Minibinder mutants against an avidin family protein

A tyrosine on a helix of the target, an avidin family protein, offers its ring and hydroxyl to the 69-residue minibinder described here. Nothing has been measured: the structures and outcomes all come from computational prediction.

Target sequence: MSIYVSTSSAHVVLERWSIREAGNGQRHFVGFSILDCDGRVSTPIRSFDPVARTGTTASGSTYQLVGRAGHDKDAEYVWSHAAKAWNIETWKDVTQDLVPDWRQGLAVDKPVQDD

Starting binder: QLKFYFSENDDVTLDTIIDFMIKELKKLKGKEAEKALKYLKKTKKQGKKKKKKRSYEFKDFDKIEELIA

This is the structural model for those sequences.
Amino acid sequence: MSIYVSTSSAHVVLERWSIREAGNGQRHFVGFSILDCDGRVSTPIRSFDPVARTGTTASGSTYQLVGRAGHDKDAEYVWSHAAKAWNIETWKDVTQDLVPDWRQGLAVDKPVQDD
Amino acid sequence: QLKFYFSENDDVTLDTIIDFMIKELKKLKGKEAEKALKYLKKTKKQGKKKKKKRSYEFKDFDKIEELIA
Repeated sequence: MSIYVSTSSAHVVLERWSIREAGNGQRHFVGFSILDCDGRVSTPIRSFDPVARTGTTASGSTYQLVGRAGHDKDAEYVWSHAAKAWNIETWKDVTQDLVPDWRQGLAVDKPVQDD
Repeated sequence: QLKFYFSENDDVTLDTIIDFMIKELKKLKGKEAEKALKYLKKTKKQGKKKKKKRSYEFKDFDKIEELIA
């Protein structure tokens, strides 16, 4: 009899995030997961909305990037190991290319507009 | 050199790394491996609360990686 593990189509909220592109062209979210209180590196990005700063990844997880882009020490540690484990020999930070306003968090300069 | 093997289908977190190090440490004998296991298991338990960032130092992880290598 198999043991059912509650699968982790997780909703992940990252702060101090960045987006890394591997040599094979695959991209990954990297940042500090607020809900897990831990550094996190995503599986390859499947979709990304740079205005809403939301995305989906190969694992089925959804990501929300909050605050301005940056680098989290715990997430950098995790990235260094993930890159080695996945044989990512070269990579670049593509955050500025994909999110030109990365220095700003998502703006909330007015009360909620009707959705 | 230490080779980490992670599933390409799952996100990677600090727990992923801790679990791998625990698995490798269980292959070793000696008091240093037992101390490292105790440290990593404690660090992992802290993460289950998800209320505060865990108390750990990267230099301690680096030492454990050297022990496993």

That tyrosine is Y77, in a helical stretch that also presents K73, D74, V78, H81, A82, A85 and W86. Beside it runs a target strand carrying D38, G39, R40 and V41. At the start, binder residues F4, F6, V12, L14, I17, F58 and F61 cover the helical surface, while the binder's D11 pairs with R40.

All mutations are in the binder. Each mutant is built on and compared with the reference, the best design so far, and its mutations are kept only if it becomes the new reference.

Mutant 1. E8K, N9E and D15R are predicted to leave the design a stronger binder. In helix 1, D15 sits close to the like charge of target D38, whereas R15 has no such conflict and hydrogen-bonds to D38 through the backbone. Loop residue 8 still rests on target W86, and residue 9 remains peripheral. Relief of repulsion is a plausible reason, though no mutation is isolated. This becomes the reference.

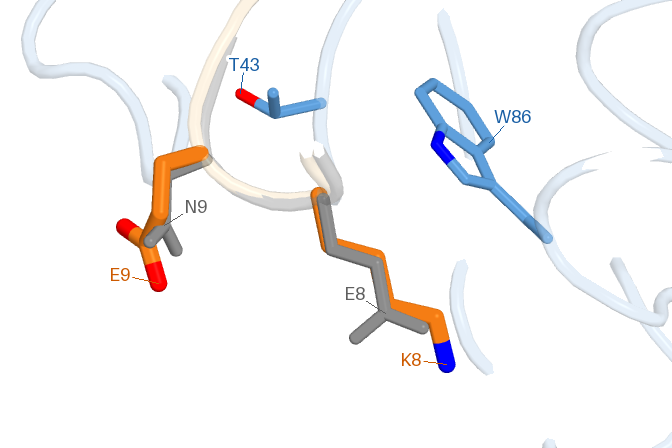
E8K and N9E near target T43 and W86, with old side chains in gray, new ones in orange and target residues in blue. In every panel, a dashed line is a polar contact in that particular model; some don't hold up in repeat predictions, and the text doesn't count them.

Mutant 2. Following K8I, predicted binding is reduced. The long lysine lies against target W86, but isoleucine only grazes W86 and T43. A short, branched side chain probably cannot reach the indole as well from this loop, so added hydrophobicity buys nothing. K8 stays.

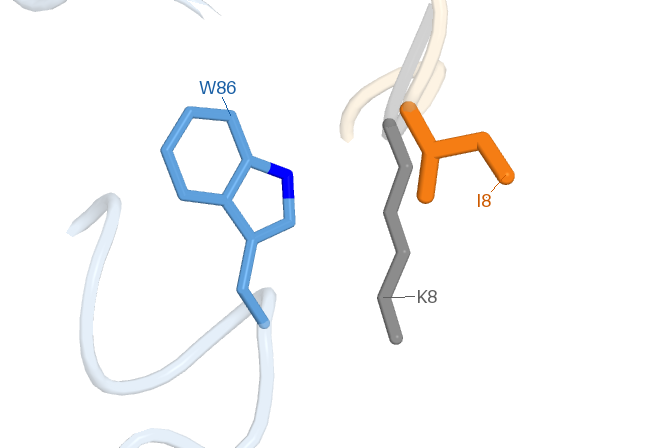
K8I beside target W86.

Mutant 3. With K48F, modelled binding improves on the reference. The loop lysine has no lasting contact, while phenylalanine settles against target D38. Nearby, binder T13 gains contact with D38 and R15 bonds to the backbone of target D36. The ring may help organize this edge of the site, although binder L14 loses its contacts with G39 and V78. This is the new reference.

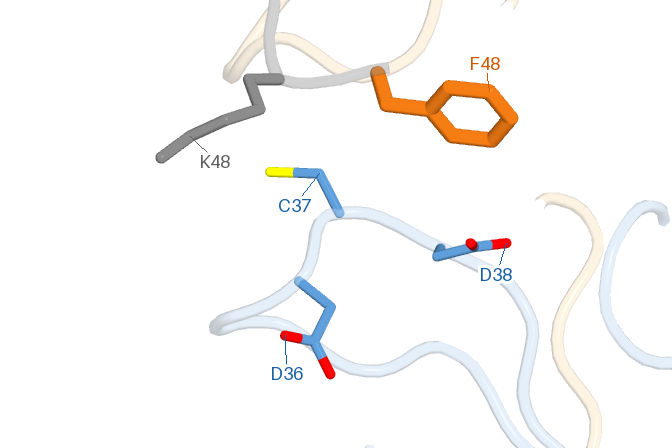
K48F with target D36, C37 and D38.

Mutant 4. Predicted engagement of the target by the F6R, K8R, F61L mutant wanes sharply. F6 covers target H81, A82 and A85 from a loop, and arginine abandons that patch. R8 reaches target Q26, P44 and I88 as well as W86, and L61 in helix 3 still meets Y77. Losing the F6 ring is a likely cost, but the accompanying mutations may contribute.

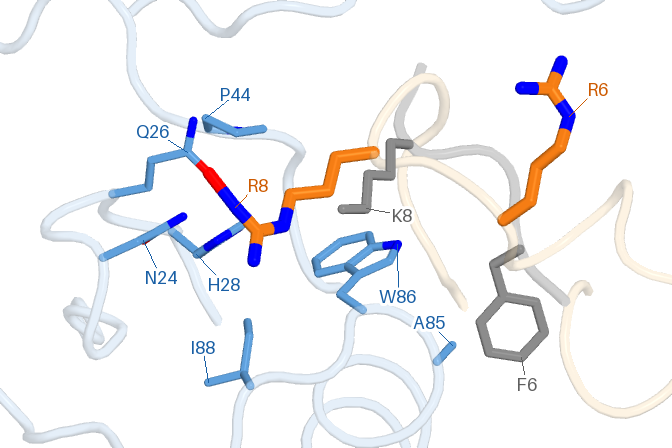
K8R and F6R among target N24, Q26, H28, P44, A85, W86 and I88.

Mutant 5. The mutations are D10S, L14M and F61L, and the predicted hold on the target is looser. Loop residue 10 gives up a hydrogen bond to target S6. M14 in helix 1 keeps the leucine's contacts and adds target G39 and V78, while L61 stays against Y77. Binder T13, R15 and K50 lose contacts along target D36 to D38, which may outweigh the gains.

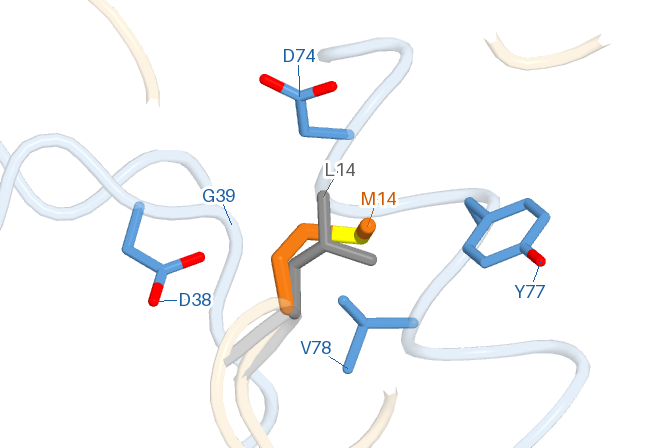
L14M with target D38, G39, D74, Y77 and V78.

Mutant 6. R15F, Y56F and F61H make for a much weaker binder in the prediction. F15 forfeits the arginine's salt bridge with target D38 and its bond to the D36 backbone. Loop residue 56, lacking its hydroxyl, holds target D74 only through a backbone bond, and binder R54 loses its salt bridge there. H61 still touches Y77. Both target aspartates lose polar partners, a plausible source of the drop.

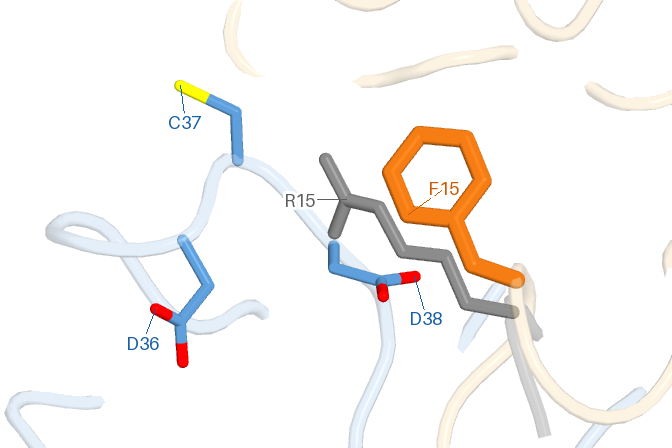
R15F beside target D36, C37 and D38.

Mutant 7. After S7I, K8E and F58I, computed binding is greatly reduced. F58 in helix 3 spans target K73, D74 and Y77, and isoleucine keeps none of these contacts, perhaps because it lacks the ring's reach and flat face. Loop residues 7 and 8 also let go of target W86, so the damage cannot be assigned to one end of the interface.

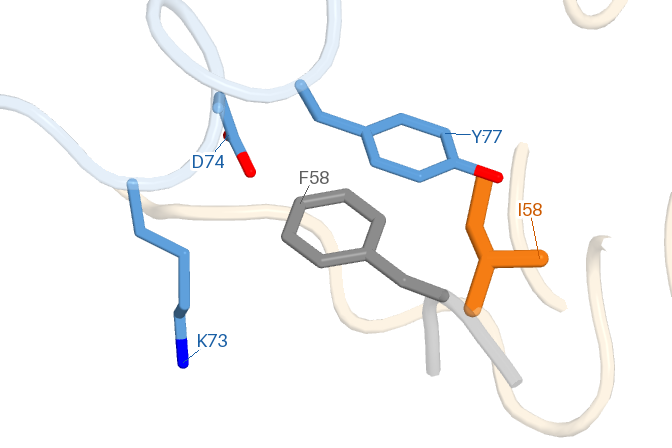
F58I with target K73, D74 and Y77.

Mutant 8. For F61S alone, predicted binding deteriorates severely. Serine still touches target Y77, but binder F58 loses K73 and D74, and binder Y56 loses its hydrogen bond to D74. The phenylalanine therefore appears to brace its neighbors as well as cover the tyrosine, a job that a small polar side chain does poorly.

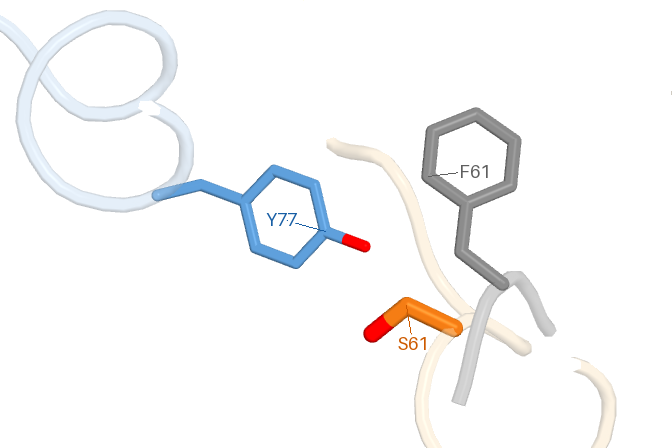
F61S next to target Y77.

Mutant 9. Modelled engagement by the S7E, D10E, F61Y mutant falls off steeply. E7 loses the serine's faint contact with target W86, and E10 drops the aspartate's bond to target S6. Y61 remains against Y77, although neighboring binder D62 stops bonding to that residue. These modest changes do not readily explain so large a decline.

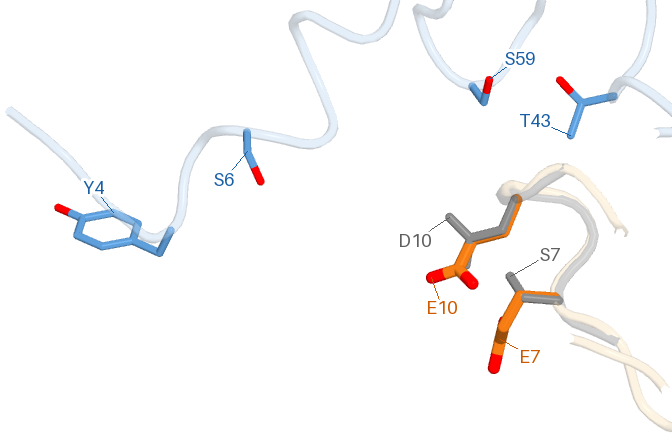
D10E and S7E near target Y4, S6, T43 and S59.

Mutant 10. With S7D, K8E and I68L, the expected hold is far looser. The mutant cannot be placed reliably on the target, so its contacts are unknown. In the reference, S7 and K8 lie by target W86, while I68 in helix 3 has no stable contact. Extra negative charge in a loop that already carries E9, D10 and D11 may be unfavorable.

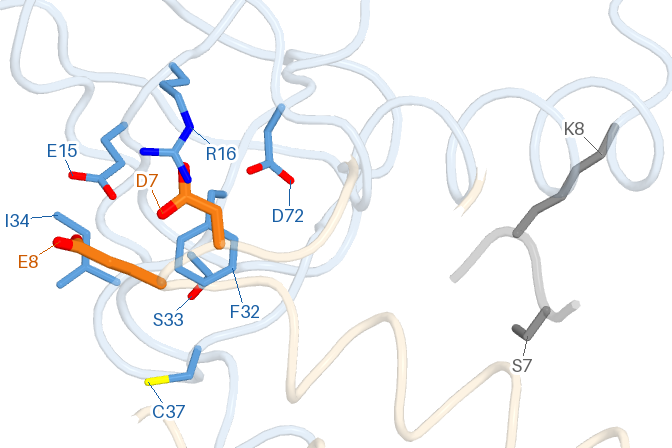
K8E and S7D, overlaid on the reference pose, with target E15, R16, F32, S33, I34, C37 and D72.

Mutant 11. D11N, L14M and F58N leave a far weaker predicted binder. From its loop, D11 forms a salt bridge with target R40 and hydrogen bonds to S59, Y63 and the T43 backbone. Neutral asparagine bonds only to R40 and Y63, suggesting that the network depends on the charge. N58 keeps target Y77 but loses K73 and D74, and the added contacts of M14 do not make up the difference.

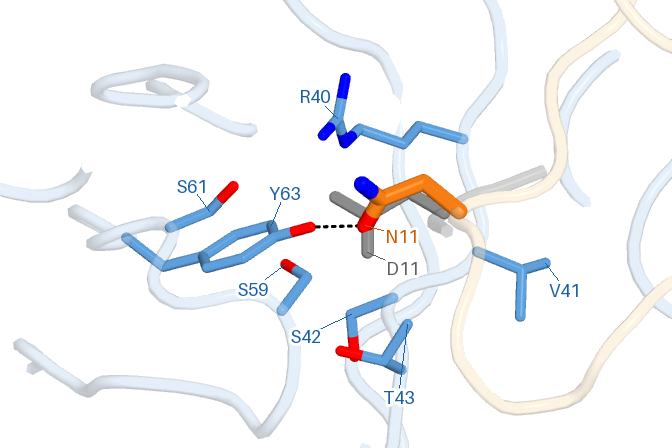
D11N with target R40, V41, S42, T43, S59, S61 and Y63.

Mutant 12. Following L14Q, F48Y and R54K, predicted binding is sharply reduced, and no dependable pose emerges. In the reference, L14 lies against target Y77, F48 against D38, and loop residue R54 pairs with D74. The changes at 48 and 54 are chemically conservative, so a polar amide in the leucine's place is the natural suspect, though unproven.

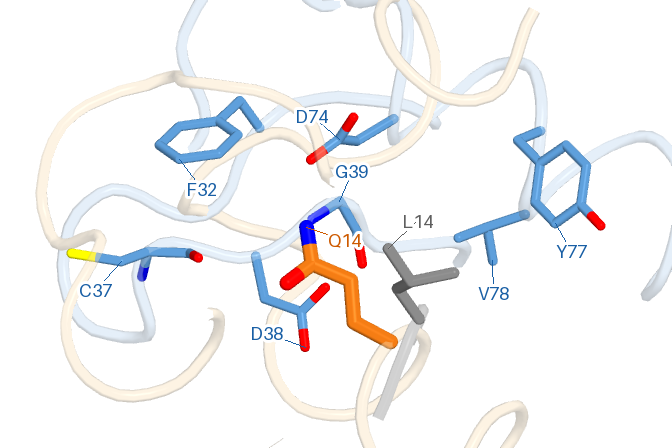
L14Q, overlaid on the reference pose, with target F32, C37, D38, G39, D74, Y77 and V78.

Mutant 13. For T13R, L14R and E65Q, computed binding deteriorates greatly, with the binder's placement left uncertain. Loop residue T13 normally fits against target D38 and R40, and E65 in helix 3 bonds to Y77 and H81. An arginine at 13 could crowd and repel R40, and one at 14 would bring charge to a largely nonpolar contact. Both explanations are inferences from the reference.

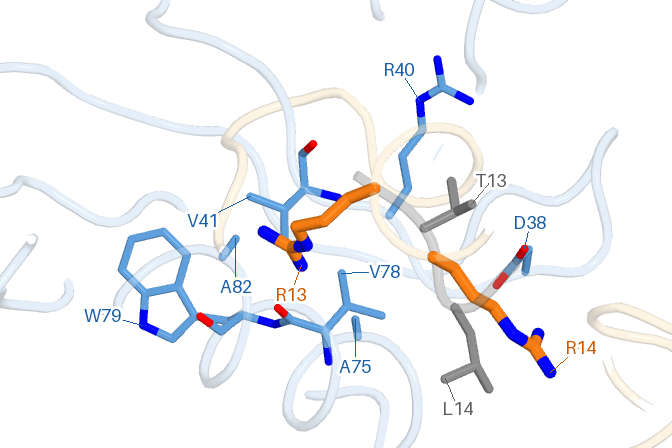
T13R and L14R, overlaid on the reference pose, with target D38, R40, V41, A75, V78, W79 and A82.

Mutant 14. Engagement by the D11K, L14T, F48V mutant is predicted to weaken dramatically. K11 finds target D36, but it sets a positive charge beside R40 and loses the aspartate's hydrogen bonds. T14 still touches Y77 and bonds to D38, while V48 no longer reaches D38. The binder shifts, and its F6 and V12 slip off target H81 and A82, respectively. Charge reversal probably contributes.

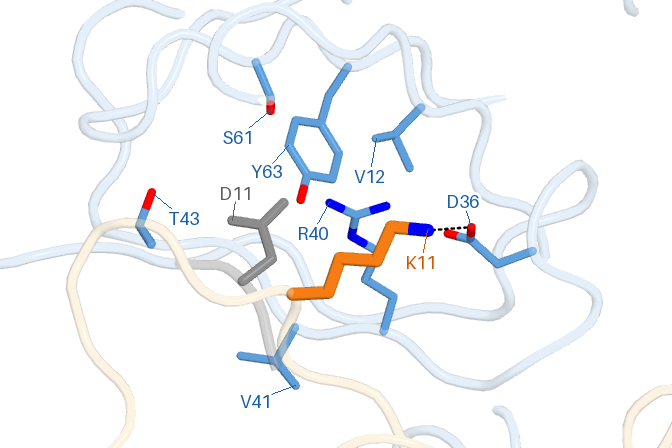
D11K with target V12, D36, R40, V41, T43, S61 and Y63.

Mutant 15. K8I, T13W and I17Q give a much looser modelled hold and no trustworthy pose. K8I is already unfavorable alone. Tryptophan may be too bulky for the threonine's place by target D38 and R40, and glutamine puts a polar group where I17, in helix 1, covers Y77, V78 and H81.

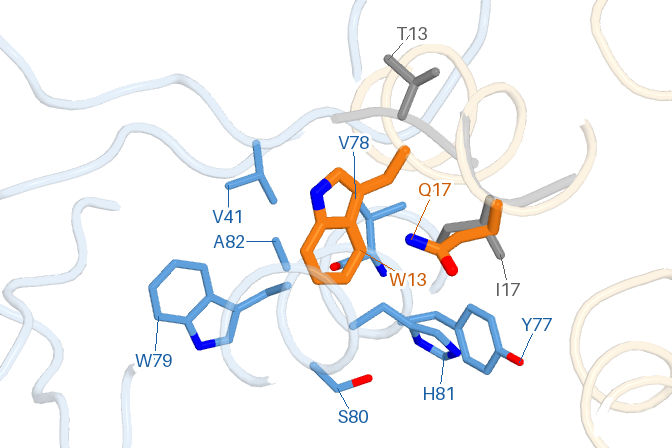
T13W and I17Q, overlaid on the reference pose, with target V41, Y77, V78, W79, S80, H81 and A82.

Mutant 16. L2F, F58H and E65I leave the design a stronger binder by prediction. H58 preserves the ring contacts with target K73, D74 and Y77 and adds a hydrogen bond to D74, which suits this partly charged surface. F2, in the N-terminal loop, only brushes target K84, and I65 gives up the glutamate's bonds to Y77 and H81. Histidine offers the clearest rationale but is not tested alone. This becomes the reference.

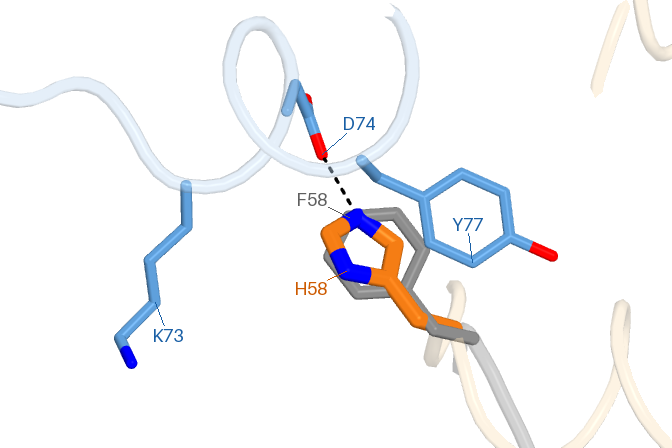
F58H against target K73, D74 and Y77.

Mutant 17. After K3R, D10E and S55D, predicted binding is essentially unaltered. Loop residue 3 keeps its bond to target N87 and trades contact with K84 for a bond to that residue's backbone. E10 reaches target Y4, and D55, like the serine, has no steady partner. These loop positions appear tolerant, and the reference stands.

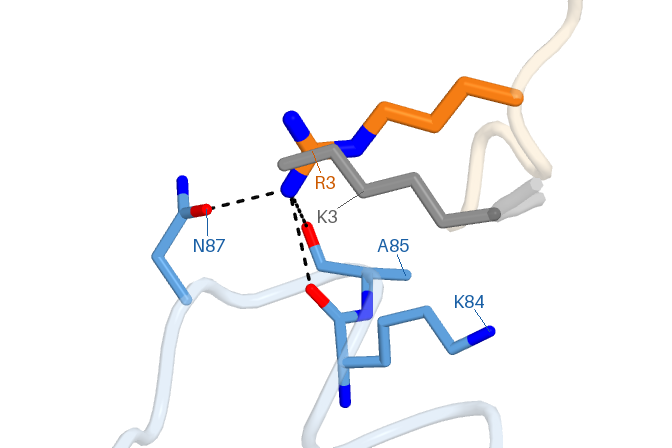
K3R near target K84, A85 and N87.

Mutant 18. With D10E, S55D and Y56E, modelled binding deteriorates. E10 stays peripheral and D55 gains a salt bridge with target K73, but E56 loses the tyrosine's ring contact and hydrogen bond with D74. Since D10E and S55D are tolerated in mutant 17, Y56E is the likely cause: a carboxylate is a poor partner for an aspartate.

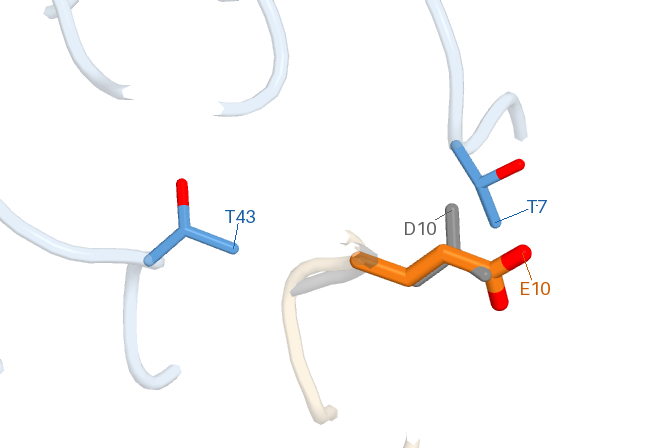
D10E near target T7 and T43.

The best design overall is mutant 16, which carries L2F, E8K, N9E, D15R, K48F, F58H and E65I. It is predicted to bind far better than the starting design, with a confidently modelled interface.

Final binder: QFKFYFSKEDDVTLRTIIDFMIKELKKLKGKEAEKALKYLKKTKKQGFKKKKKRSYEHKDFDKIIELIA

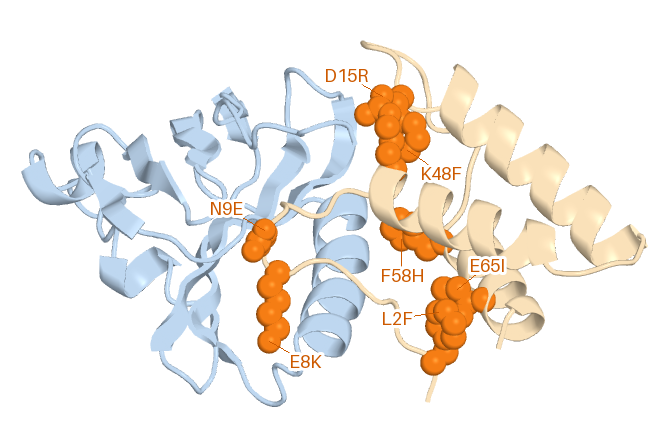
The final complex, with the target in pale blue, the binder in pale orange and side chains that differ from the start as orange spheres.

The predictions favor nonpolar cover for the target's helical surface: binder F6 over H81, A82 and A85, V12 over V78, A82 and W86, and L14, I17 and F61 around Y77. Single mutations support phenylalanine at 61 and 48, and lysine over isoleucine at 8. The other preferences rest on combined mutations and modelled contacts.

Around the target's charges, the predictions favor complementary partners. R40 and its neighboring hydrogen-bond donors suit an aspartate at binder position 11. D38 suits a small T13, an arginine at 15 and the ring of F48. D74 suits R54 together with rings that can donate hydrogen bonds, Y56 and H58. They disfavor like charges facing D38, R40 or D74, polar replacements at 6, 14 and 17, and loss of the ring at 58 or 61.